Refining a nanobody against twinfilin-2

The starting design is a 120-residue nanobody that rests on an ADF-H domain of mouse twinfilin-2, mainly through its CDR2 and CDR3 loops. All structures and outcomes here are computed predictions, and none has been measured. Each chain is numbered sequentially, with no antibody numbering scheme.

Target: QTGIHATEELKEFFAKARAGSIRLIKVIIEDEQLVLGASQEPVGRWDQDYDRAVLPLLDAQEPCYLLFRLDSQNAQGFEWLFLAWSPDNSPVRLKMLYAATRATVKKEFGGGHIKDELFGTVKDDLSLAGYQKHLS

Starting binder: QVQLVESGGGLVQAGGSLRLSCAASGFTISSYWTGWYRQAPGKQRELVAAILRSGGAIYADFVEGRFTISRGNAKNTVYLQMNSLSVEDTAVYYCATDKSRNLGGEPDYWGQGTQVTVSS

Predicted complex (target, then binder):
Amino acid sequence: QTGIHATEELKEFFAKARAGSIRLIKVIIEDEQLVLGASQEPVGRWDQDYDRAVLPLLDAQEPCYLLFRLDSQNAQGFEWLFLAWSPDNSPVRLKMLYAATRATVKKEFGGGHIKDELFGTVKDDLSLAGYQKHLS
Amino acid sequence: QVQLVESGGGLVQAGGSLRLSCAASGFTISSYWTGWYRQAPGKQRELVAAILRSGGAIYADFVEGRFTISRGNAKNTVYLQMNSLSVEDTAVYYCATDKSRNLGGEPDYWGQGTQVTVSS
């Protein structure tokens, strides 16, 4: 366990996002803390928003986590996808840090809100087509 | 000046244990990221385990729960406890450290390494 946790600001943002005003949350690790890296509001339906929200936030050399809100709901509210991005060209120390911290992000956001998880090392792994391939 | 001195390597039979030490001088080791790396003949150097400034630990997948990294602040030393060793763990083990907050580059400082040899 890395001992890395979400900042209070990130926890507050998670609560706001779960209410439905947010389509995408990018989470990164800075100075051994989970912080908000970026966010986007919904424009259209989840599948219309997906690639244009997700793909530009996938840095070629830095890992991150993304939480993407679907339009469907379960008993706890909107359903979300959890995407773990770990590009091959990123520093090994960062890849290992993000791999070790992945479970904490899900716990801090709330595992009951997460419908599916994806892992990607190239952008196509986490594209809409990549998600659809994951489902098949 | 910053120095890292590894010790505790040696020859051990498969299934055995070794405890490596990385003694730091010239700086306070708890203020730095510290990692253990290893390099076997003909292979690239690979990160084995690291301890964060906060004291949290990370491990390579191949460790499979067999190794534990820890830090003794009073002795300014980072340790790697290695249990259930196999011949595939044979390598020179290096400790490395840096002050980097983003971990984007190579560690700043390296020890000279200590040989671990696991016999069947």
């Amino acid at each position: 366990q890395t001992g890395i946790h979400a900042t209070e600001e990130l926890k507050e943002f998670f609560a706001k996002a779960r209410a439905g005003s947010i389509r995408l949350i990018k989470v990164i690790i800075e100075d051994e803390q989970l912080v908000l890296g970026a966010s986007q509001e919904p424009v259209g339906r989840w599948d219309q928003d997906y690639d244009r929200a997700v793909l530009p936030l996938l840095d070629a050399q830095e890992p991150c986590y993304l939480l993407f809100r679907l339009d469907s709901q379960n008993a706890q509210g909107f359903e979300w996808l959890f995407l773990a991005w770990s590009p091959d060209n990123s520093p090994v120390r960062l890849k290992m840090l993000y791999a070790a911290t992945r479970a904490t992000v899900k716990k801090e956001f709330g595992g009951g809100h997460i419908k599916d998880e994806l892992f990607g090392t190239v952008k196509d792994d986490l594209s809409l087509a990549g998600y659809q391939k994951h489902l098949s | 000046q910053v120095q890292l001195v590894e010790s505790g390597g040696g020859l051990v039979q498969a299934g055995g244990s070794l405890r490596l030490s990385c003694a730091a001088s010239g700086f306070t080791i708890s203020s730095y990221w510290t990692g253990w790396y290893r390099q076997a003949p003909g292979k690239q150097r690979e990160l084995v385990a690291a301890i964060l400034r906060s004291g949290g630990a990370i491990y390579a997948d191949f460790v499979e729960g067999r190794f534990t990294i820890s830090r003794g602040n009073a002795k300014n030393t980072v340790y790697l406890q290695m249990n259930s060793l196999s011949v595939e763990d044979t390598a020179v083990y290096y400790c490395a450290t840096d002050k980097s907050r983003n971990l984007g580059g190579e560690p700043d400082y390296w020890g000279q390494g200590t040989q671990v040899t696991v016999s069947s």

The binder surrounds Arg93, on a target helix, with Trp33, Leu47, Asp98, Leu103, Gly105 and Pro107, and Asp98 supplies a salt bridge. Binder Ile58 lies against target Met96 and Leu97. On an acidic target loop, Asp31 pairs with binder Arg53 and Arg101, and Glu32 with Arg53. Each step alters the best design so far, called the template.

Step 1 makes the swaps Trp33→Tyr in CDR1 and Ser54→Ile in CDR2, and predicted binding is essentially unchanged. Tyr33 leaves target Arg93 to hydrogen-bond with Glu32. Ile54 gives up serine's side-chain hydrogen bond to Glu32 but nestles against target Gly3, Ile4 and Glu32. The gains and losses may cancel, and neither swap is kept.

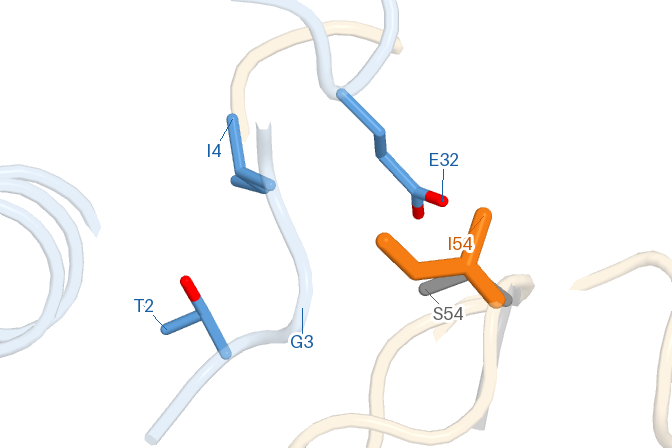
Ser54→Ile, with the old side chain gray, the new one orange, and target Thr2, Gly3, Ile4 and Glu32 blue. The close-ups each come from a single predicted structure, whose polar contacts are dashed; some don't hold up in repeat predictions, and the text doesn't count them.

Step 2 combines Trp33→Tyr with Asn102→Ser and Leu103→Pro in CDR3, and scores far below the template. Pro103 still touches target Arg93 and Leu94, but Arg93 loses its contact with binder position 33 and its hydrogen bond to the Gly105 backbone. Proline may constrain the loop unfavorably, although its effect is not isolated. The template stands.

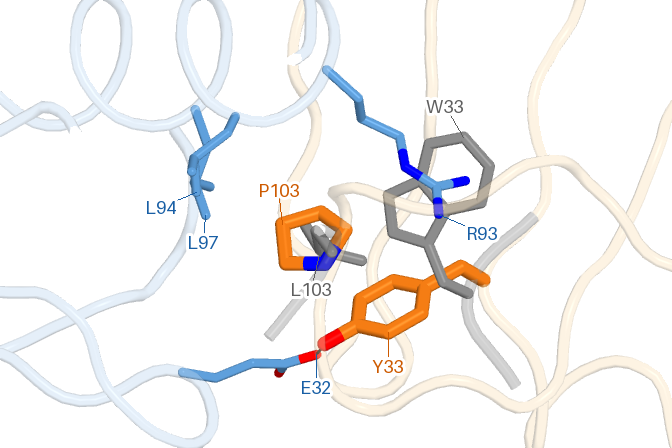
Leu103→Pro and Trp33→Tyr with target Glu32, Arg93, Leu94 and Leu97.

In step 3, Arg101→Lys and Gly104→Met, both in CDR3, raise predicted affinity slightly. Lys101 trades a salt bridge to target Asp31 for packing and a hydrogen bond between backbones. Where glycine only grazed target Pro91, the long, flexible methionine reaches Gln61, Glu62, Pro91 and Leu94. Either swap could contribute, and both enter the template.

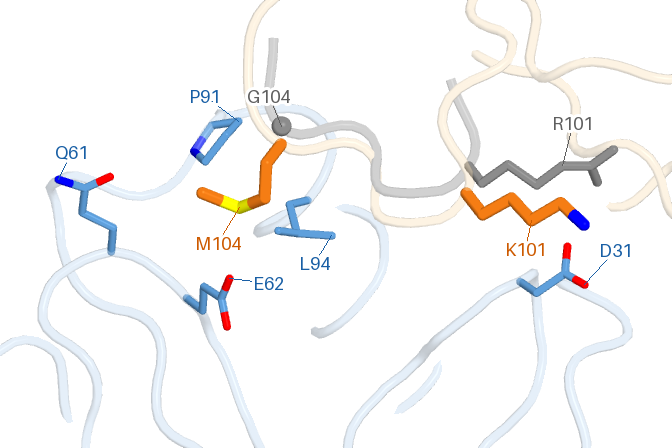
Gly104→Met and Arg101→Lys with target Asp31, Gln61, Glu62, Pro91 and Leu94.

Step 4 introduces Gly56→Gln in CDR2 with Asn102→Met and Met104→Leu, and the modelled interface deteriorates sharply. Gln56 meets target Ile4, while binder Leu52 loses its hold on target Thr2, Ile4 and Leu97, suggesting that CDR2 is displaced. Met102 hardly engages, and Leu104 falls short of target Gln61 and Glu62. All three swaps are dropped.

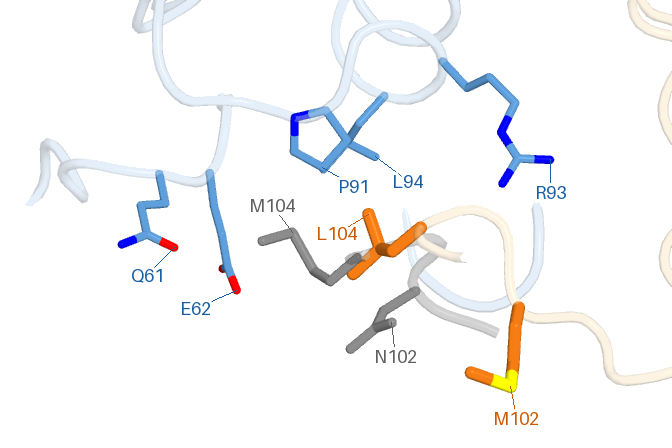
Met104→Leu and Asn102→Met with target Gln61, Glu62, Pro91, Arg93 and Leu94.

With Leu52→Arg and Arg53→Lys in CDR2, step 5 scores far below the template and is discarded. No reliable pose emerges, so the new contacts are unknown. In the template, Leu52 sits among target Thr2, Ile4, Glu32 and Leu97, a partly nonpolar site that plausibly suits leucine better than a long, charged side chain.

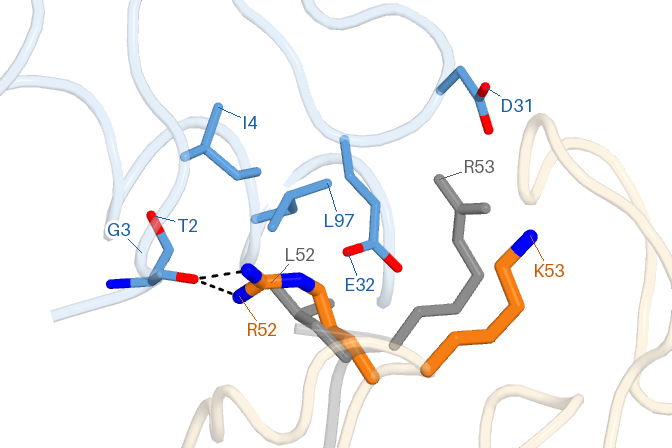
Leu52→Arg and Arg53→Lys with target Thr2, Ile4, Asp31, Glu32 and Leu97.

Step 6 brings together Trp33→Tyr, Ser54→Ile and Ile58→Tyr, and the modelled interface improves. Tyr33 stays on target Arg93 this time, and Ile54 again covers Gly3, Ile4 and Glu32. In CDR2, the template's Ile58 rests only on target Met96, whereas tyrosine spans Thr2, Met96, Leu97 and Ala100 and hydrogen-bonds to the Arg93 backbone. Tyr58 is the likeliest contributor, since the other two swaps were neutral together, albeit on an earlier template. All three are carried forward.

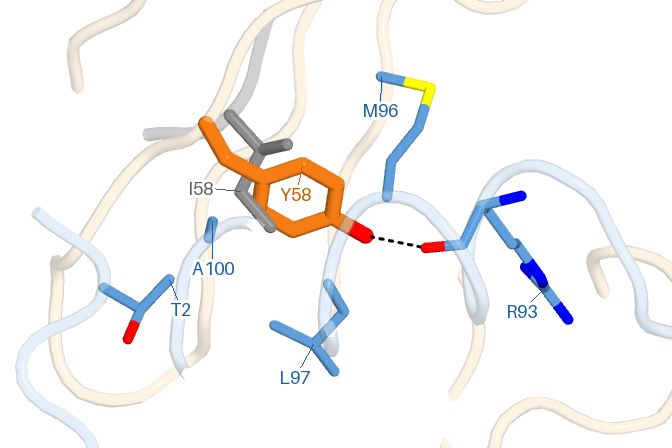
Ile58→Tyr with target Thr2, Arg93, Met96, Leu97 and Ala100.

Step 7 tries Arg53→Lys, Lys99→Arg and Asn102→Arg, leaving predicted binding about the same. Lys53 keeps the salt bridge to target Asp31 but loses the one to Glu32. Arg102 replaces a marginal contact with salt bridges to target Glu30 and Glu62, perhaps compensating. Position 99 in CDR3 makes no lasting contact with either side chain. The template is retained.

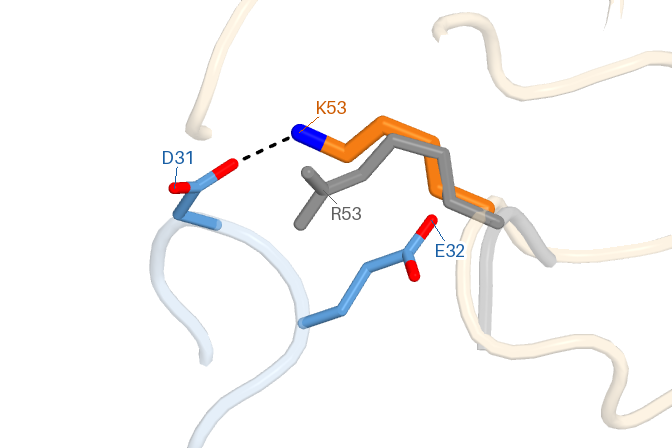
Arg53→Lys with target Asp31 and Glu32.

In step 8, the swaps are Ala57→Gln, Asn102→Tyr and Pro107→Gln, and predicted affinity falls steeply. Gln57 in CDR2 forms a backbone hydrogen bond with target Gln1, but Tyr102 only brushes Asp31, and Gln107 in CDR3 abandons proline's contact with Arg93. The binder shifts, and its Arg53 loses the salt bridge to target Asp31. These losses probably outweigh the new contacts, and nothing is kept.

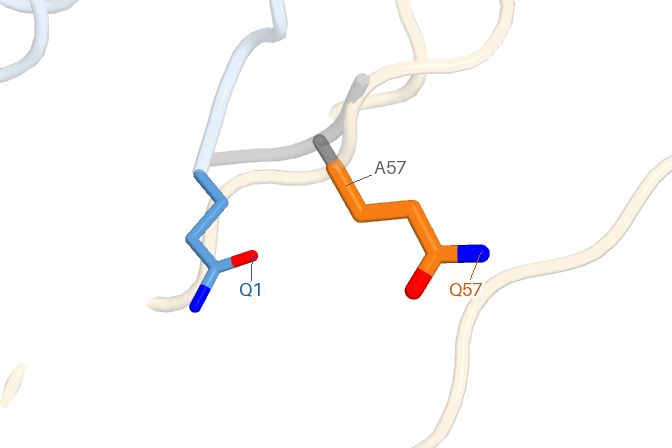
Ala57→Gln with target Gln1.

Step 9 makes Asn102→Trp and Pro107→Trp, and predicted binding is greatly reduced. Trp102 spreads over target Ile29 through Glu32 and Leu97, and Trp107 still touches Arg93. However, binder Tyr33 leaves Arg93, and binder Arg53 loses some contacts with the acidic loop. The bulky rings may disturb their neighbors, though the contacts do not fully explain so large a drop. Both swaps are set aside.

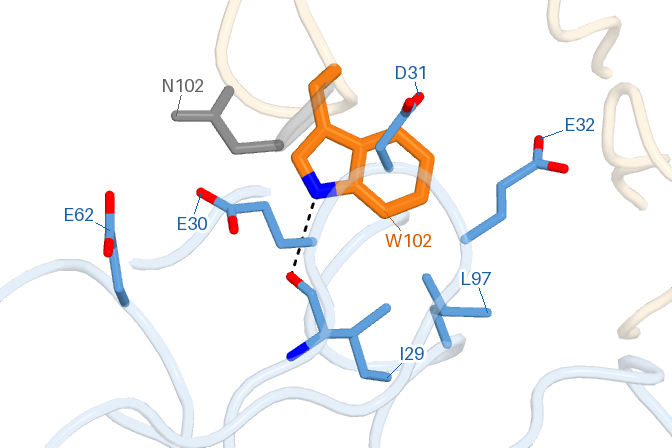
Asn102→Trp with target Ile29, Glu30, Asp31, Glu32, Glu62 and Leu97.

Step 10 combines Leu52→Lys, Lys101→Arg and Pro107→Gln, and predicted affinity is far lower. The binder cannot be placed with confidence, and the template stands. Arg101 was tolerated in the starting design, so suspicion falls on bringing a charge to Leu52's site and removing the proline that lay against target Arg93.

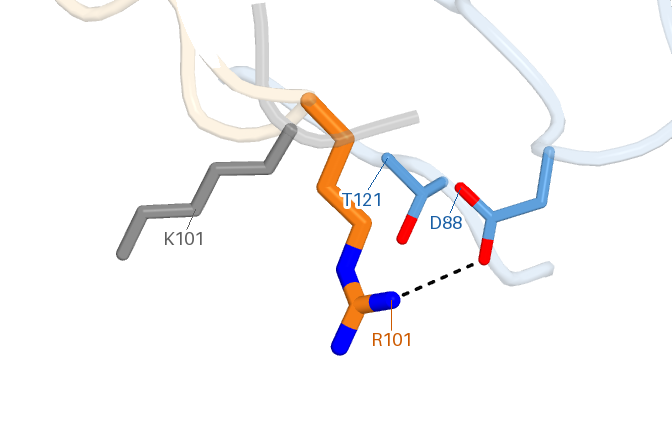
Lys101→Arg with target Asp88 and Thr121, the old binder overlaid on the new pose.

With Arg53→Lys, Asn102→Arg and Met104→Asn, step 11 scores slightly above the template. Lys53 again keeps only its salt bridge to target Asp31 of the two it could inherit. Arg102 lies along target Glu30 and pairs with Glu62, while Asn104 exchanges methionine's broad packing for a hydrogen bond to that same Glu62. Comparison with step 7 suggests that a small polar residue at 104 helps alongside Arg102, although position 99 also differs. All three swaps join the template.

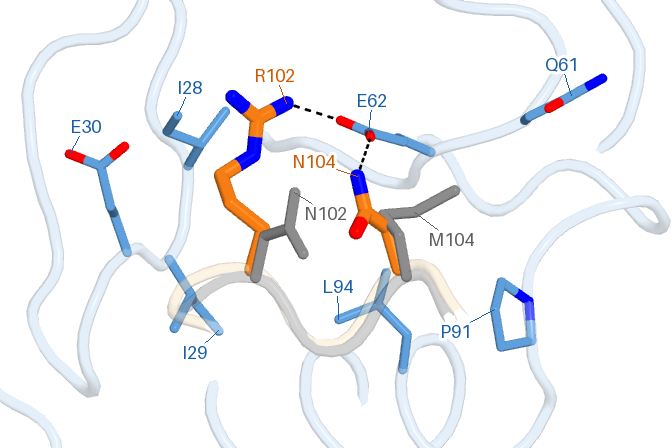
Met104→Asn and Asn102→Arg with target Glu30, Gln61, Glu62, Pro91 and Leu94.

Step 12 introduces Lys53→Tyr, Ile54→Phe and Arg102→Lys, and predicted affinity falls sharply. There is no dependable pose from which to read contacts. Tyrosine cannot replace lysine's salt bridge to target Asp31, and phenylalanine may be too large beside target Gly3 and Ile4, but both explanations are conjecture. The swaps are discarded.

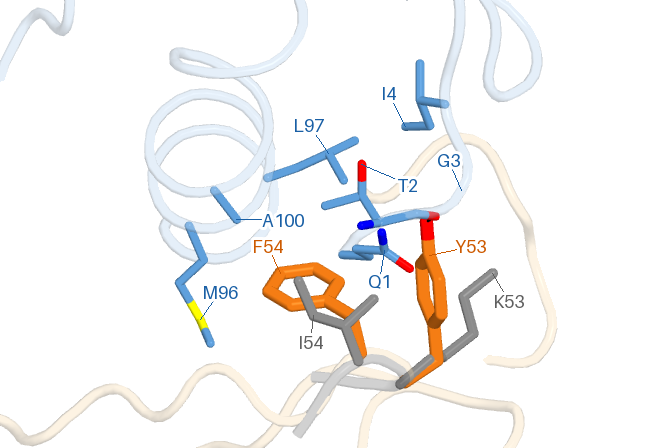
Ile54→Phe and Lys53→Tyr with target Gln1 to Ile4, Met96, Leu97 and Ala100, the old binder overlaid on the new pose.

Step 13 restores two starting residues through Tyr58→Ile and Arg102→Asn, and the modelled interface deteriorates greatly. Ile58 retains target Met96 and Leu97 but misses Thr2, Ala100 and the Arg93 backbone. Asn102 hydrogen-bonds to the backbone of target Asp31, while the salt bridges from binder positions 102 and 53 disappear. Lost packing and lost charge pairing may both matter. The template is unchanged.

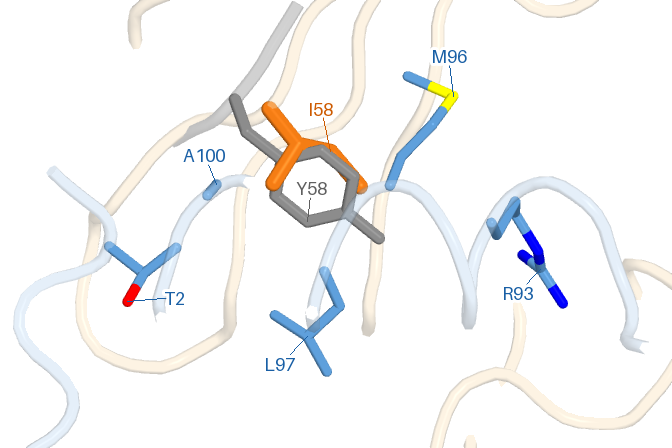
Tyr58→Ile with target Thr2, Arg93, Met96, Leu97 and Ala100.

In step 14, Ile54→Val, Tyr58→Phe and Lys101→Arg lower predicted affinity. The shorter Val54 no longer reaches target Ile4. Phe58, lacking the hydroxyl, loses the hydrogen bond to target Arg93 and the contacts with Thr2 and Ala100. Arg101 gains salt bridges to target Glu30 and Asp31 as binder Lys53 loses its own. The added charge pairs apparently do not repay the losses, and the swaps are dropped.

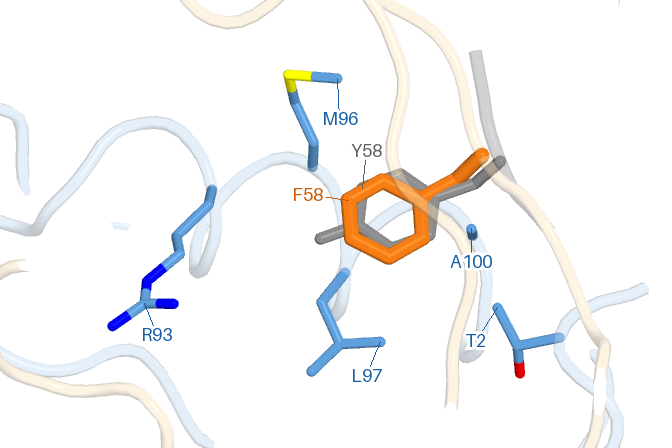
Tyr58→Phe with target Thr2, Arg93, Met96, Leu97 and Ala100.

The best design is the template from step 11, which has a confidently modelled interface and scores far above the start. It carries Trp33→Tyr, Arg53→Lys, Ser54→Ile, Ile58→Tyr, Arg101→Lys, Asn102→Arg and Gly104→Asn.

Final binder: QVQLVESGGGLVQAGGSLRLSCAASGFTISSYYTGWYRQAPGKQRELVAAILKIGGAYYADFVEGRFTISRGNAKNTVYLQMNSLSVEDTAVYYCATDKSKRLNGEPDYWGQGTQVTVSS

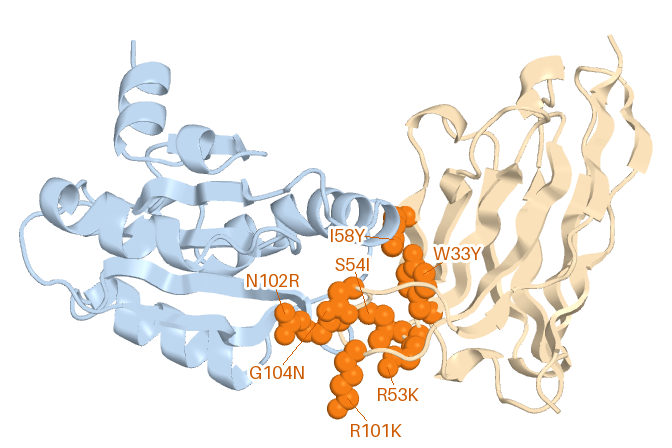
The final complex, with the target pale blue, the binder pale orange, and side chains that differ from the start as orange spheres.

Against this target, the predictions favor a binder that encloses Arg93 with an aromatic ring at 33, a countercharge at Asp98, packing from Leu47, Leu103 and Pro107, and the Gly105 backbone. Over the target's N-terminus and the helix face bearing Met96, Leu97 and Ala100, they favor aliphatic Leu52 and Ile54 together with Tyr58, which offers both a ring and a hydrogen bond. Facing target Glu30, Asp31, Glu32 and Glu62, they favor basic side chains at 53, 101 and 102, with a small polar partner at 104.

The predictions disfavor designs that put a positive charge at 52, replace Pro107 or Tyr58, or place proline at 103, large hydrophobic residues at 102, or aromatic rings at 53 and 54. Each of these swaps was made alongside others, so individual blame remains an inference. Across the steps, new contacts tend to help predicted binding only when the existing grip on the helix and the acidic loop largely survives.